# Reshaping a minibinder for an acyl carrier protein

The starting design is a 64-residue minibinder that lays its first and third helices against the target, an acyl carrier protein from Actinomycetes.

Target sequence: MLVSDRLRRVFIAALELEEDVEVLELRHGGHPRWDSLGHLALLVAIEDEFEVEIDSEQLISIDSFPMALKILADLGIADHAGSSKSSGVESPPL

Starting design: SPLSPEELERRRERLFVALVRAYAAVRRGASVDVAADAIRELAEIDPDQARRARIFFEELARRQ

Predicted complex (target, then binder):
Amino acid sequence: MLVSDRLRRVFIAALELEEDVEVLELRHGGHPRWDSLGHLALLVAIEDEFEVEIDSEQLISIDSFPMALKILADLGIADHAGSSKSSGVESPPL
Amino acid sequence: SPLSPEELERRRERLFVALVRAYAAVRRGASVDVAADAIRELAEIDPDQARRARIFFEELARRQ
């Protein structure tokens, strides 16, 4: 399974969103479910799903689905053909 | 105290940052007391969220 698909499922579950939500349009402070507590629930869910510990300044910077995806990629968790443990995990091209 | 919409937003942003930092600290074994001031301040503007935040940090500490 792609990292982006796993992260989409995390967002939907943690923020209690409809299955058809457009995650690319979500913004912290822009969606009613993505308030301070929604953010904390999201952080726990991301770190649990991907088994990572993200620095607090980076956690603060997660204001969108693409930013969360970028932070995971910076940690080496990205979609690629040679994923090791998770379906669809891929190293970033950069 | 009387808060303008702009002051309320600045306070929400500061409390958001404080809560995320408290999350990172408690996850690494700090006492939940590090979140106490932020939760107390949050209760002044959003008692429901403050109650949910207290539950969140108690659950987080239990996972340790």
């Amino acid at each position: 399974m792609l990292v982006s698909d796993r992260l989409r499922r995390v967002f939907i579950a943690a923020l209690e969103l409809e299955e058809d939500v457009e995650v690319l349009e979500l913004r912290h402070g822009g969606h009613p479910r993505w308030d301070s507590l929604g953010h904390l629930a999201l952080l726990v869910a991301i770190e649990d799903e991907f088994e990572v510990e993200i620095d607090s300044e980076q956690l603060i910077s997660i204001d969108s689905f693409p930013m969360a995806l970028k932070i995971l990629a910076d940690l080496g968790i990205a979609d690629h053909a040679g994923s090791s443990k998770s379906s669809g995990v891929e190293s970033p091209p950069l | 105290s009387p808060l303008s919409p702009e002051e309320l937003e600045r306070r929400r942003e500061r409390l958001f940052v404080a809560l995320v930092r408290a999350y990172a600290a408690v996850r690494r074994g700090a006492s939940v007391d590090v979140a106490a001031d932020a939760i107390r301040e949050l209760a002044e503007i959003d008692p429901d969220q403050a109650r949910r935040a207290r539950i969140f940090f108690e659950e987080l500490a239990r996972r340790q």

The binder's first helix brings Phe16, Val17, Val20 and Tyr23 to a surface that includes the target's His39, Leu43, Leu59 and Ile60. Its third helix, from Gln49 onward, covers the target's Leu37, Leu40 and Val44, while binder arginines pair with nearby acidic residues. The structures and binding effects described here may be plausible, but all are computed and none is measured.

## Arginine 21 to serine, arginine 52 to lysine

The binder's Arg21 forms a salt bridge with the target's Glu57 and touches Ile60, while Arg52 rests on the target's Leu37. What happens with serine and lysine in their places?

The design is a better predicted binder and becomes the parent sequence, the base for further mutations. Ser21 only grazes the target's Ser56 and Ile60, Lys52 stays on Leu37, and the binder's Arg27 loses its bridge to Glu53. These contacts do not explain the gain.

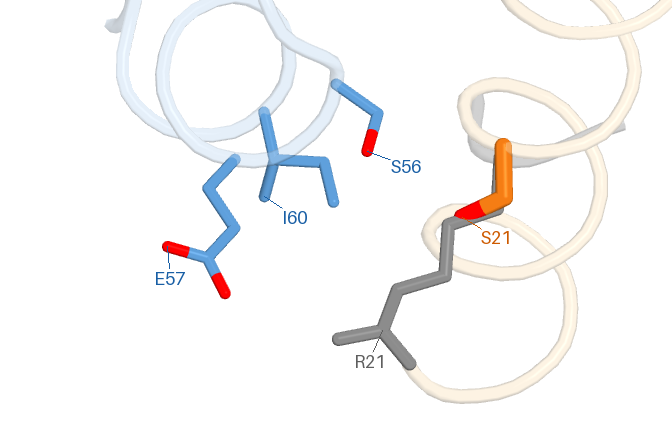
Arginine 21 to serine near the target's Ser56, Glu57 and Ile60, with the old side chain gray, the new one orange and target residues blue. Throughout, dashed lines are the polar contacts of just the one model drawn; a bond that most other predictions lack is treated as absent in the text.

## Serine 21 to threonine, arginine 27 to lysine, lysine 52 to arginine, arginine 63 to glutamine

Ser21 and Lys52 sit as just described, and the binder's Arg27 and Arg63 both pair with the target's Asp48. How do four fairly mild mutations add up?

The calculation strongly disfavors them. Thr21 brushes the target's Ser56 and Gln63 has no lasting partner, yet Lys27 and Arg52 bridge to the target's Glu47 and Asp35. With salt bridges both lost and gained, no single cause stands out.

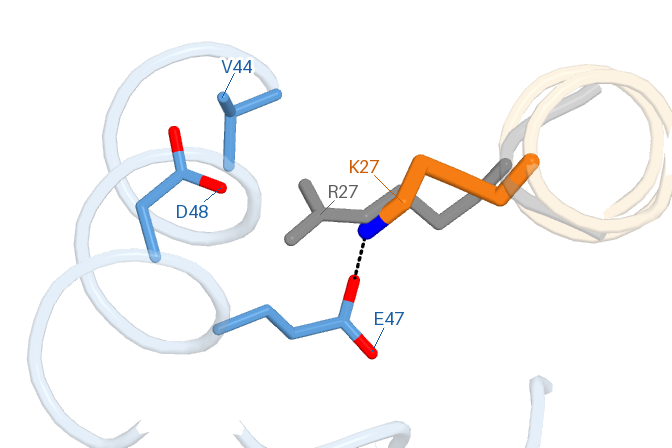
Arginine 27 to lysine beside the target's Val44, Glu47 and Asp48.

## Arginine 27 to histidine, arginine 28 to histidine

In the first helix, Arg27 pairs with the target's Asp48 and Arg28 just reaches Glu53. Can histidines do the same work?

By the model, this variant is far less likely to bind, and it has no reliable placement. Histidine is shorter and mostly uncharged, so it probably suits this acidic patch poorly.

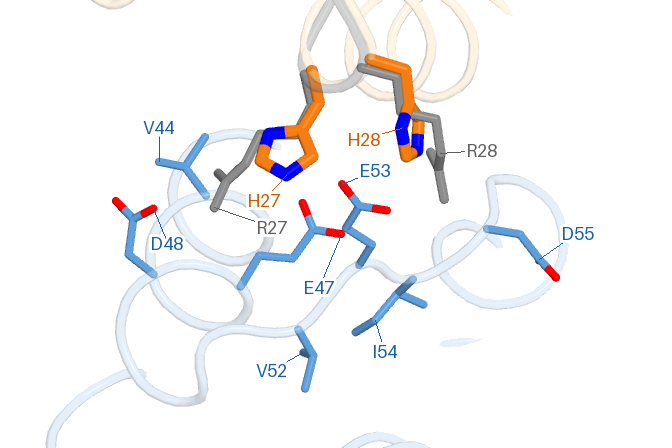
Arginines 27 and 28 to histidine near the target's Glu47, Asp48 and Glu53.

## Lysine 52 to alanine, phenylalanine 56 to tryptophan

In the third helix, Lys52 lies against the target's Leu37, and Phe56 against Leu40 and Val44. What follows from shrinking one and enlarging the other?

A much weaker binder is expected. Trp56 touches the target's Leu37 and Val44 but not Leu40, Ala52 hardly reaches Leu37, and the binder's Ala53 loses that contact. The larger ring may unsettle the helix's seating, though this trial cannot separate the two mutations.

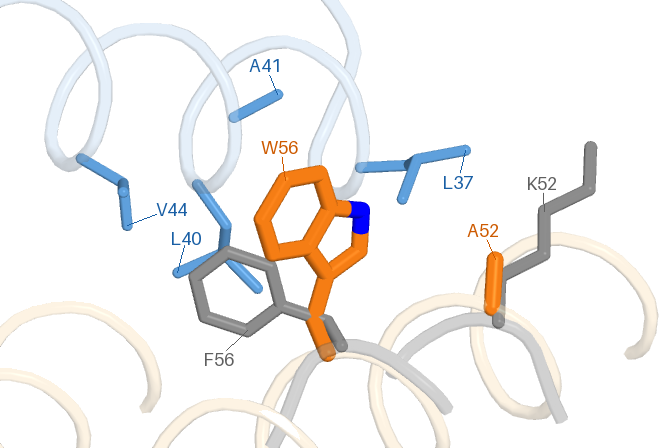
Phenylalanine 56 to tryptophan and lysine 52 to alanine, with the target's Leu37, Leu40 and Val44.

## Phenylalanine 16 to tyrosine, arginine 28 to proline

Phe16 nestles among the target's His28, Ser36 and His39, while Arg28 skims its Glu53. How does the first helix take a hydroxyl and a proline?

The result is far inferior by the score, and its bound position is uncertain. Proline lacks the backbone hydrogen that helices use for bonding, making it a plausible cause, but the tyrosine may contribute.

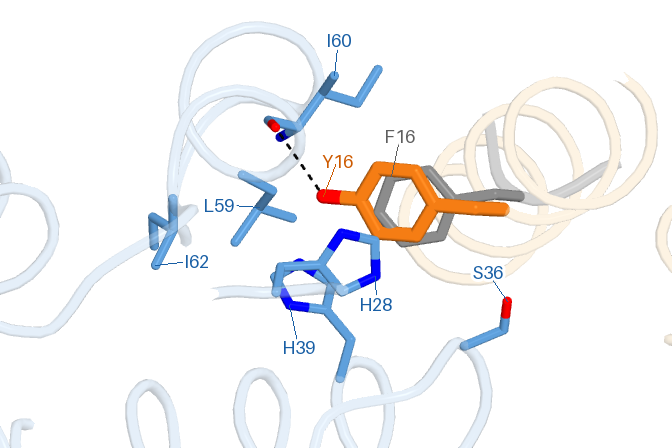
Phenylalanine 16 to tyrosine among the target's His28, Ser36 and His39.

## Tyrosine 23 to serine, arginine 28 to valine, alanine 53 to glycine, arginine 63 to leucine

Tyr23 spans the target's Leu43, Val44, Glu47 and Leu59, hydrogen bonding to Glu47 and the Leu43 backbone. Arg28, Ala53 and Arg63 meet the target's Glu53, Leu37 and Asp48, respectively. What if all four change?

This is a much poorer predicted binder, with no dependable docking. Serine cannot cover the surface that the tyrosine ring does, which is a likely reason among several.

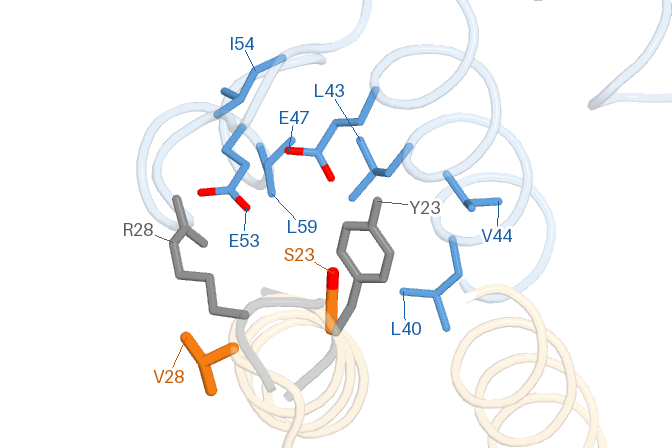
Tyrosine 23 to serine and arginine 28 to valine, overlaid on the parent's pose, with the target's Leu43, Glu47 and Glu53.

## Arginine 27 to isoleucine, alanine 53 to tyrosine

Arg27 offers a charge to the target's Asp48, and Ala53 a methyl group to its Leu37. How do a branched hydrocarbon and a large ring compare?

They are heavily disfavored by the calculation. Tyr53 does touch the target's Ser36, Leu37 and Leu40, adding hydrogen bonds to the backbone, but Ile27 scarcely meets the acidic patch and the binder's Gln49 leaves Leu37. The lost charge or crowding by tyrosine may outweigh the new contacts.

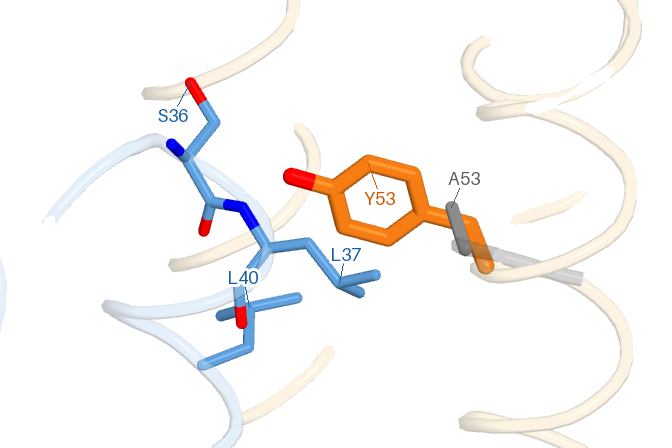
Alanine 53 to tyrosine beside the target's Ser36, Leu37 and Leu40.

## Alanine 53 to glycine, leucine 60 to phenylalanine

Ala53 sits on the target's Leu37, while Leu60 only brushes its Val44. What does shifting bulk along the third helix do?

The model makes binding far less likely. Phe60 now rests on the target's Val44, but Gly53 almost loses Leu37. Glycine removes a methyl group and tends to loosen helices, so it is the likelier cause.

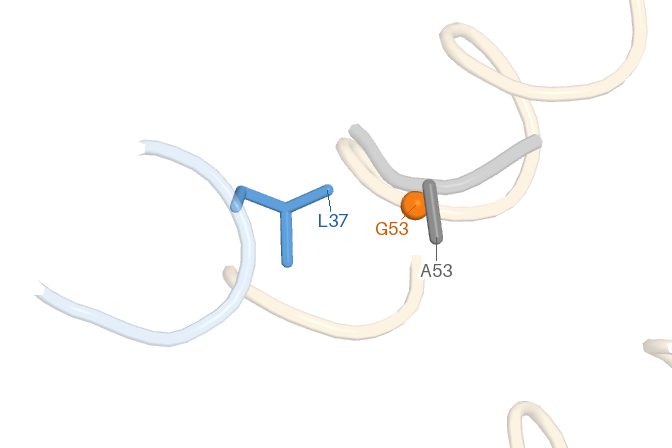
Alanine 53 to glycine next to the target's Leu37.

## Leucine 19 to arginine, glutamine 49 to threonine

Leu19 lightly touches the target's Leu40, and Gln49 hydrogen bonds to its Asp35 while leaning on Leu37. Do arginine and threonine suit these places?

The variant is expected to bind far more weakly, and no trustworthy complex emerges. A charge beside the target's nonpolar Leu40 could be costly, and threonine may be too short to replace glutamine.

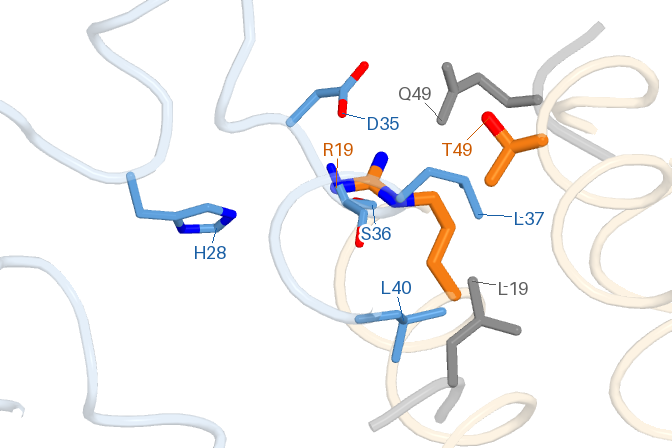
Glutamine 49 to threonine and leucine 19 to arginine, overlaid on the parent's pose, with the target's Asp35, Leu37 and Leu40.

## Arginine 27 to tyrosine, phenylalanine 56 to leucine

Arg27 bridges to the target's Asp48, and Phe56 covers its Leu40 and Val44. What comes of adding a ring at one site and removing one at the other?

By the score, the design is greatly inferior, and the model cannot place it with confidence. Losing the charge, the broad aromatic face or both could be responsible.

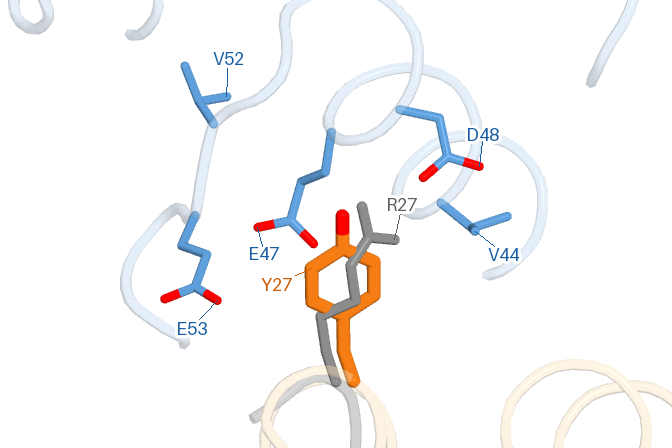
Arginine 27 to tyrosine, overlaid on the parent's pose, near the target's Glu47, Asp48 and Glu53.

## Glutamine 49 to methionine, lysine 52 to arginine

Gln49 and Lys52 both touch the target's Leu37, and the glutamine hydrogen bonds to Asp35. How do methionine and arginine fare here?

The calculation favors the pair, and both enter the parent sequence. Met49 lies against the target's Asp35 and Leu37, Arg52 adds a salt bridge to Asp35, and the binder's Phe56 also reaches Leu37. Arginine seems to take over the polar role while methionine adds nonpolar cover. The same arginine appeared in the disfavored second trial, so its company matters.

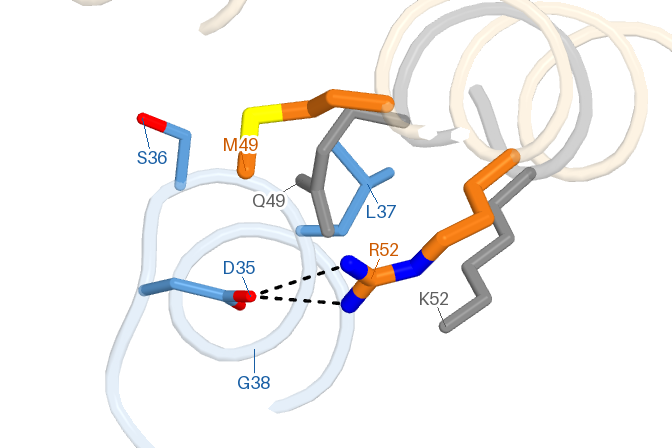
Glutamine 49 to methionine and lysine 52 to arginine beside the target's Asp35 and Leu37.

## Valine 17 to isoleucine, arginine 63 to asparagine

Val17 touches the target's Ile60, and Arg63, near the binder's end, pairs with the target's Asp48. What are an extra carbon and a removed charge worth?

Predicted binding is about the same, so the parent sequence stays. Ile17 keeps the Ile60 contact, Asn63 finds no steady partner, and Phe56 slips off the target's Val44. The bridge from position 63 appears dispensable, unless isoleucine offsets its loss.

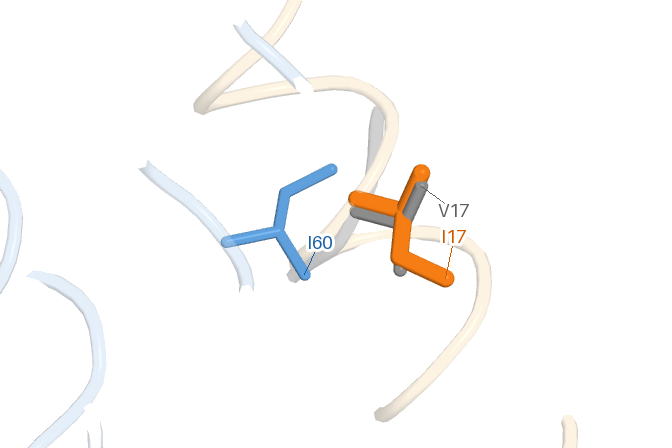
Valine 17 to isoleucine next to the target's Ile60.

## Phenylalanine 16 to histidine, alanine 43 to arginine, arginine 51 to glutamate, leucine 60 to tyrosine

Of these binder residues, only Phe16 steadily touches the target, at His28, Ser36 and His39. Ala43 lies in the second helix, Arg51 and Leu60 in the third. What does changing them together bring?

A stronger binder is expected, and this becomes the parent sequence. His16 keeps the old neighbors and hydrogen bonds to Ser36, while Tyr60 settles on the target's Val44. The binder's Arg43 and Glu51 make no lasting contact.

Elsewhere, Phe57 gains the target's Leu40, and Arg27 trades its Asp48 bridge for contact with Glu53 and a hydrogen bond to the target's Ile54 backbone. His16 and Tyr60 plausibly help, but neither is tested alone.

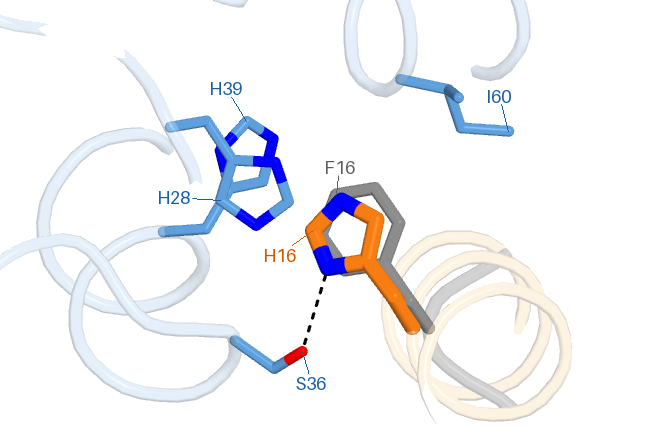
Phenylalanine 16 to histidine among the target's His28, Ser36 and His39.

## Histidine 16 to methionine, phenylalanine 57 to tyrosine

His16 now bonds to the target's Ser36, and Phe57 rests on its Leu40. Can a flexible chain and a more polar ring stand in?

They give a far poorer predicted binder. Met16 keeps the target's His28 and His39 but loses Ser36, while Tyr57 stays on Leu40. The binder's Tyr23 also comes off Leu40 and Leu43, suggesting a disturbance that reaches the middle of the interface.

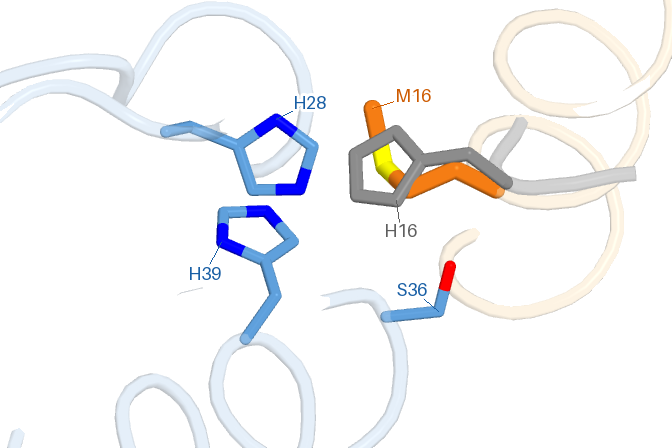
Histidine 16 to methionine with the target's His28, Ser36 and His39.

## Histidine 16 to alanine, phenylalanine 56 to alanine

His16 occupies the site around the target's Ser36, and Phe56 spans its Leu37, Leu40 and Val44. What happens when both rings become methyl groups?

Binding becomes much less likely, by the model, which finds no convincing arrangement. Each contacting helix presumably loses an anchor.

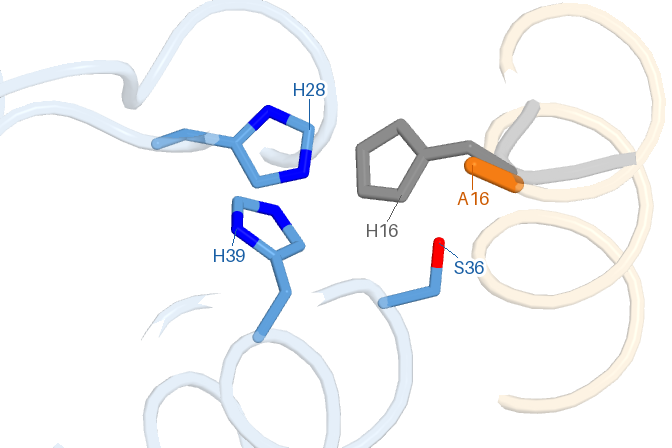
Histidine 16 to alanine, overlaid on the parent's pose, with the target's His28, Ser36 and His39.

## Histidine 16 to phenylalanine, valine 20 to methionine, phenylalanine 56 to leucine, phenylalanine 57 to methionine

Val20 fits among the target's Leu43, Leu59 and Ile60, His16 bonds to its Ser36, and both phenylalanines touch its Leu40. How does a different set of nonpolar side chains perform?

It is sharply disfavored by the calculation, and its position on the target is unresolved. Phe16 served in earlier parent sequences, so altered shapes at positions 20, 56 and 57 probably account for much of the drop.

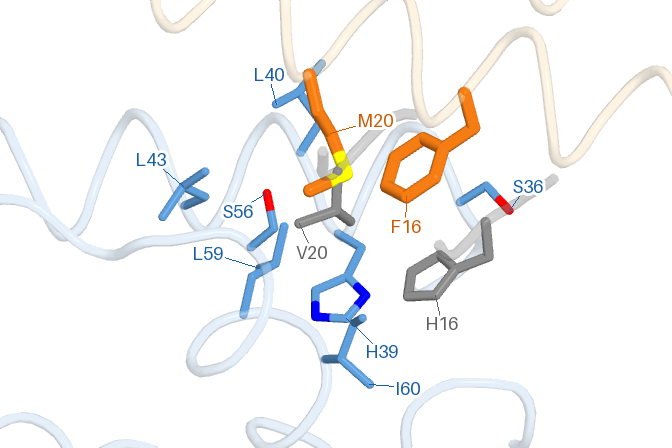
Valine 20 to methionine and histidine 16 to phenylalanine near the target's His39, Leu43, Leu59 and Ile60.

## Leucine 19 to asparagine, tyrosine 23 to histidine

Leu19 grazes the target's Ser36 and Leu40, while Tyr23 covers its Leu40, Leu43, Val44 and Leu59 and bonds to Glu47. What do more polar residues do here?

The predicted binder is much weaker, with no secure placement. Asparagine and histidine likely offer too little nonpolar surface to this leucine-rich patch.

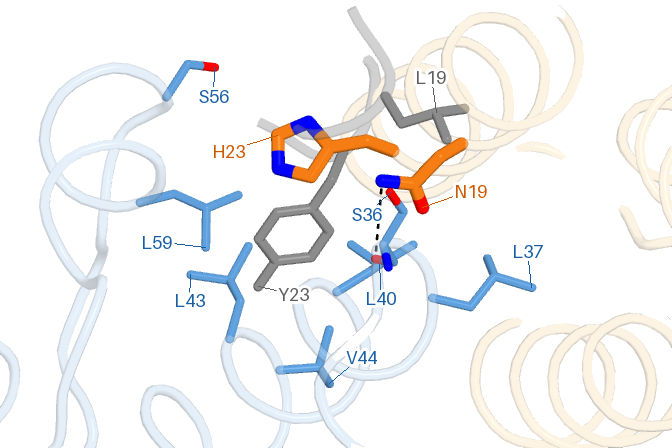
Tyrosine 23 to histidine and leucine 19 to asparagine near the target's Leu40, Leu43 and Val44.

## What this target wants from a binder

The best design comes from the trial that introduces His16 and Tyr60, and it is a far better predicted binder than the start. It also carries Ser21, Arg43, Met49 and Glu51, with position 52 back at arginine.

Final design: SPLSPEELERRRERLHVALVSAYAAVRRGASVDVAADAIRELREIDPDMAERARIFFEEYARRQ

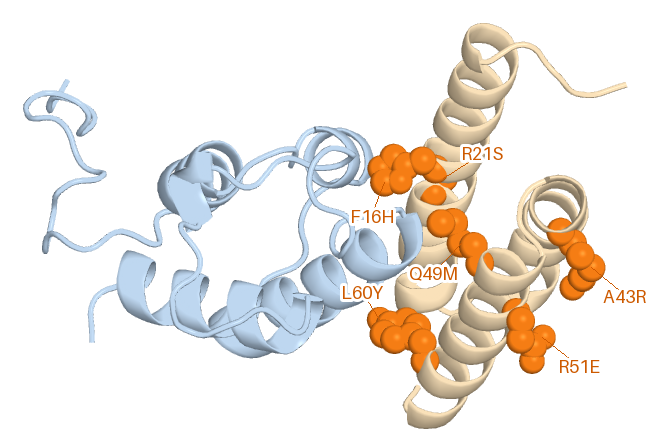
The final complex, with the target pale blue, the binder pale orange and side chains that differ from the start as orange spheres.

The predictions favor a closely fitted nonpolar center. On the binder's first helix, Val17, Val20 and Tyr23 cover the target's Leu43, Leu59 and Ile60, with the tyrosine also bonding to Glu47. On the third, Met49, a small Ala53 and the rings of Phe56, Phe57 and Tyr60 cover the target's Leu37, Leu40 and Val44.

Around that center, they favor matched polar partners: the binder's His16 for the target's Ser36, Arg52 for its Asp35, and Arg27 and Arg28 for the patch at Glu47 and Glu53. Salt bridges from binder positions 21 and 63 seem to matter less.

The calculations disfavor designs that shrink Tyr23, replace Phe56, Ala53 or Arg27, make position 19 polar, or put glycine or proline into the contacting helices. Because every trial combines mutations, these preferences are inferences from recurring patterns or single combinations, and none is proven for one residue alone.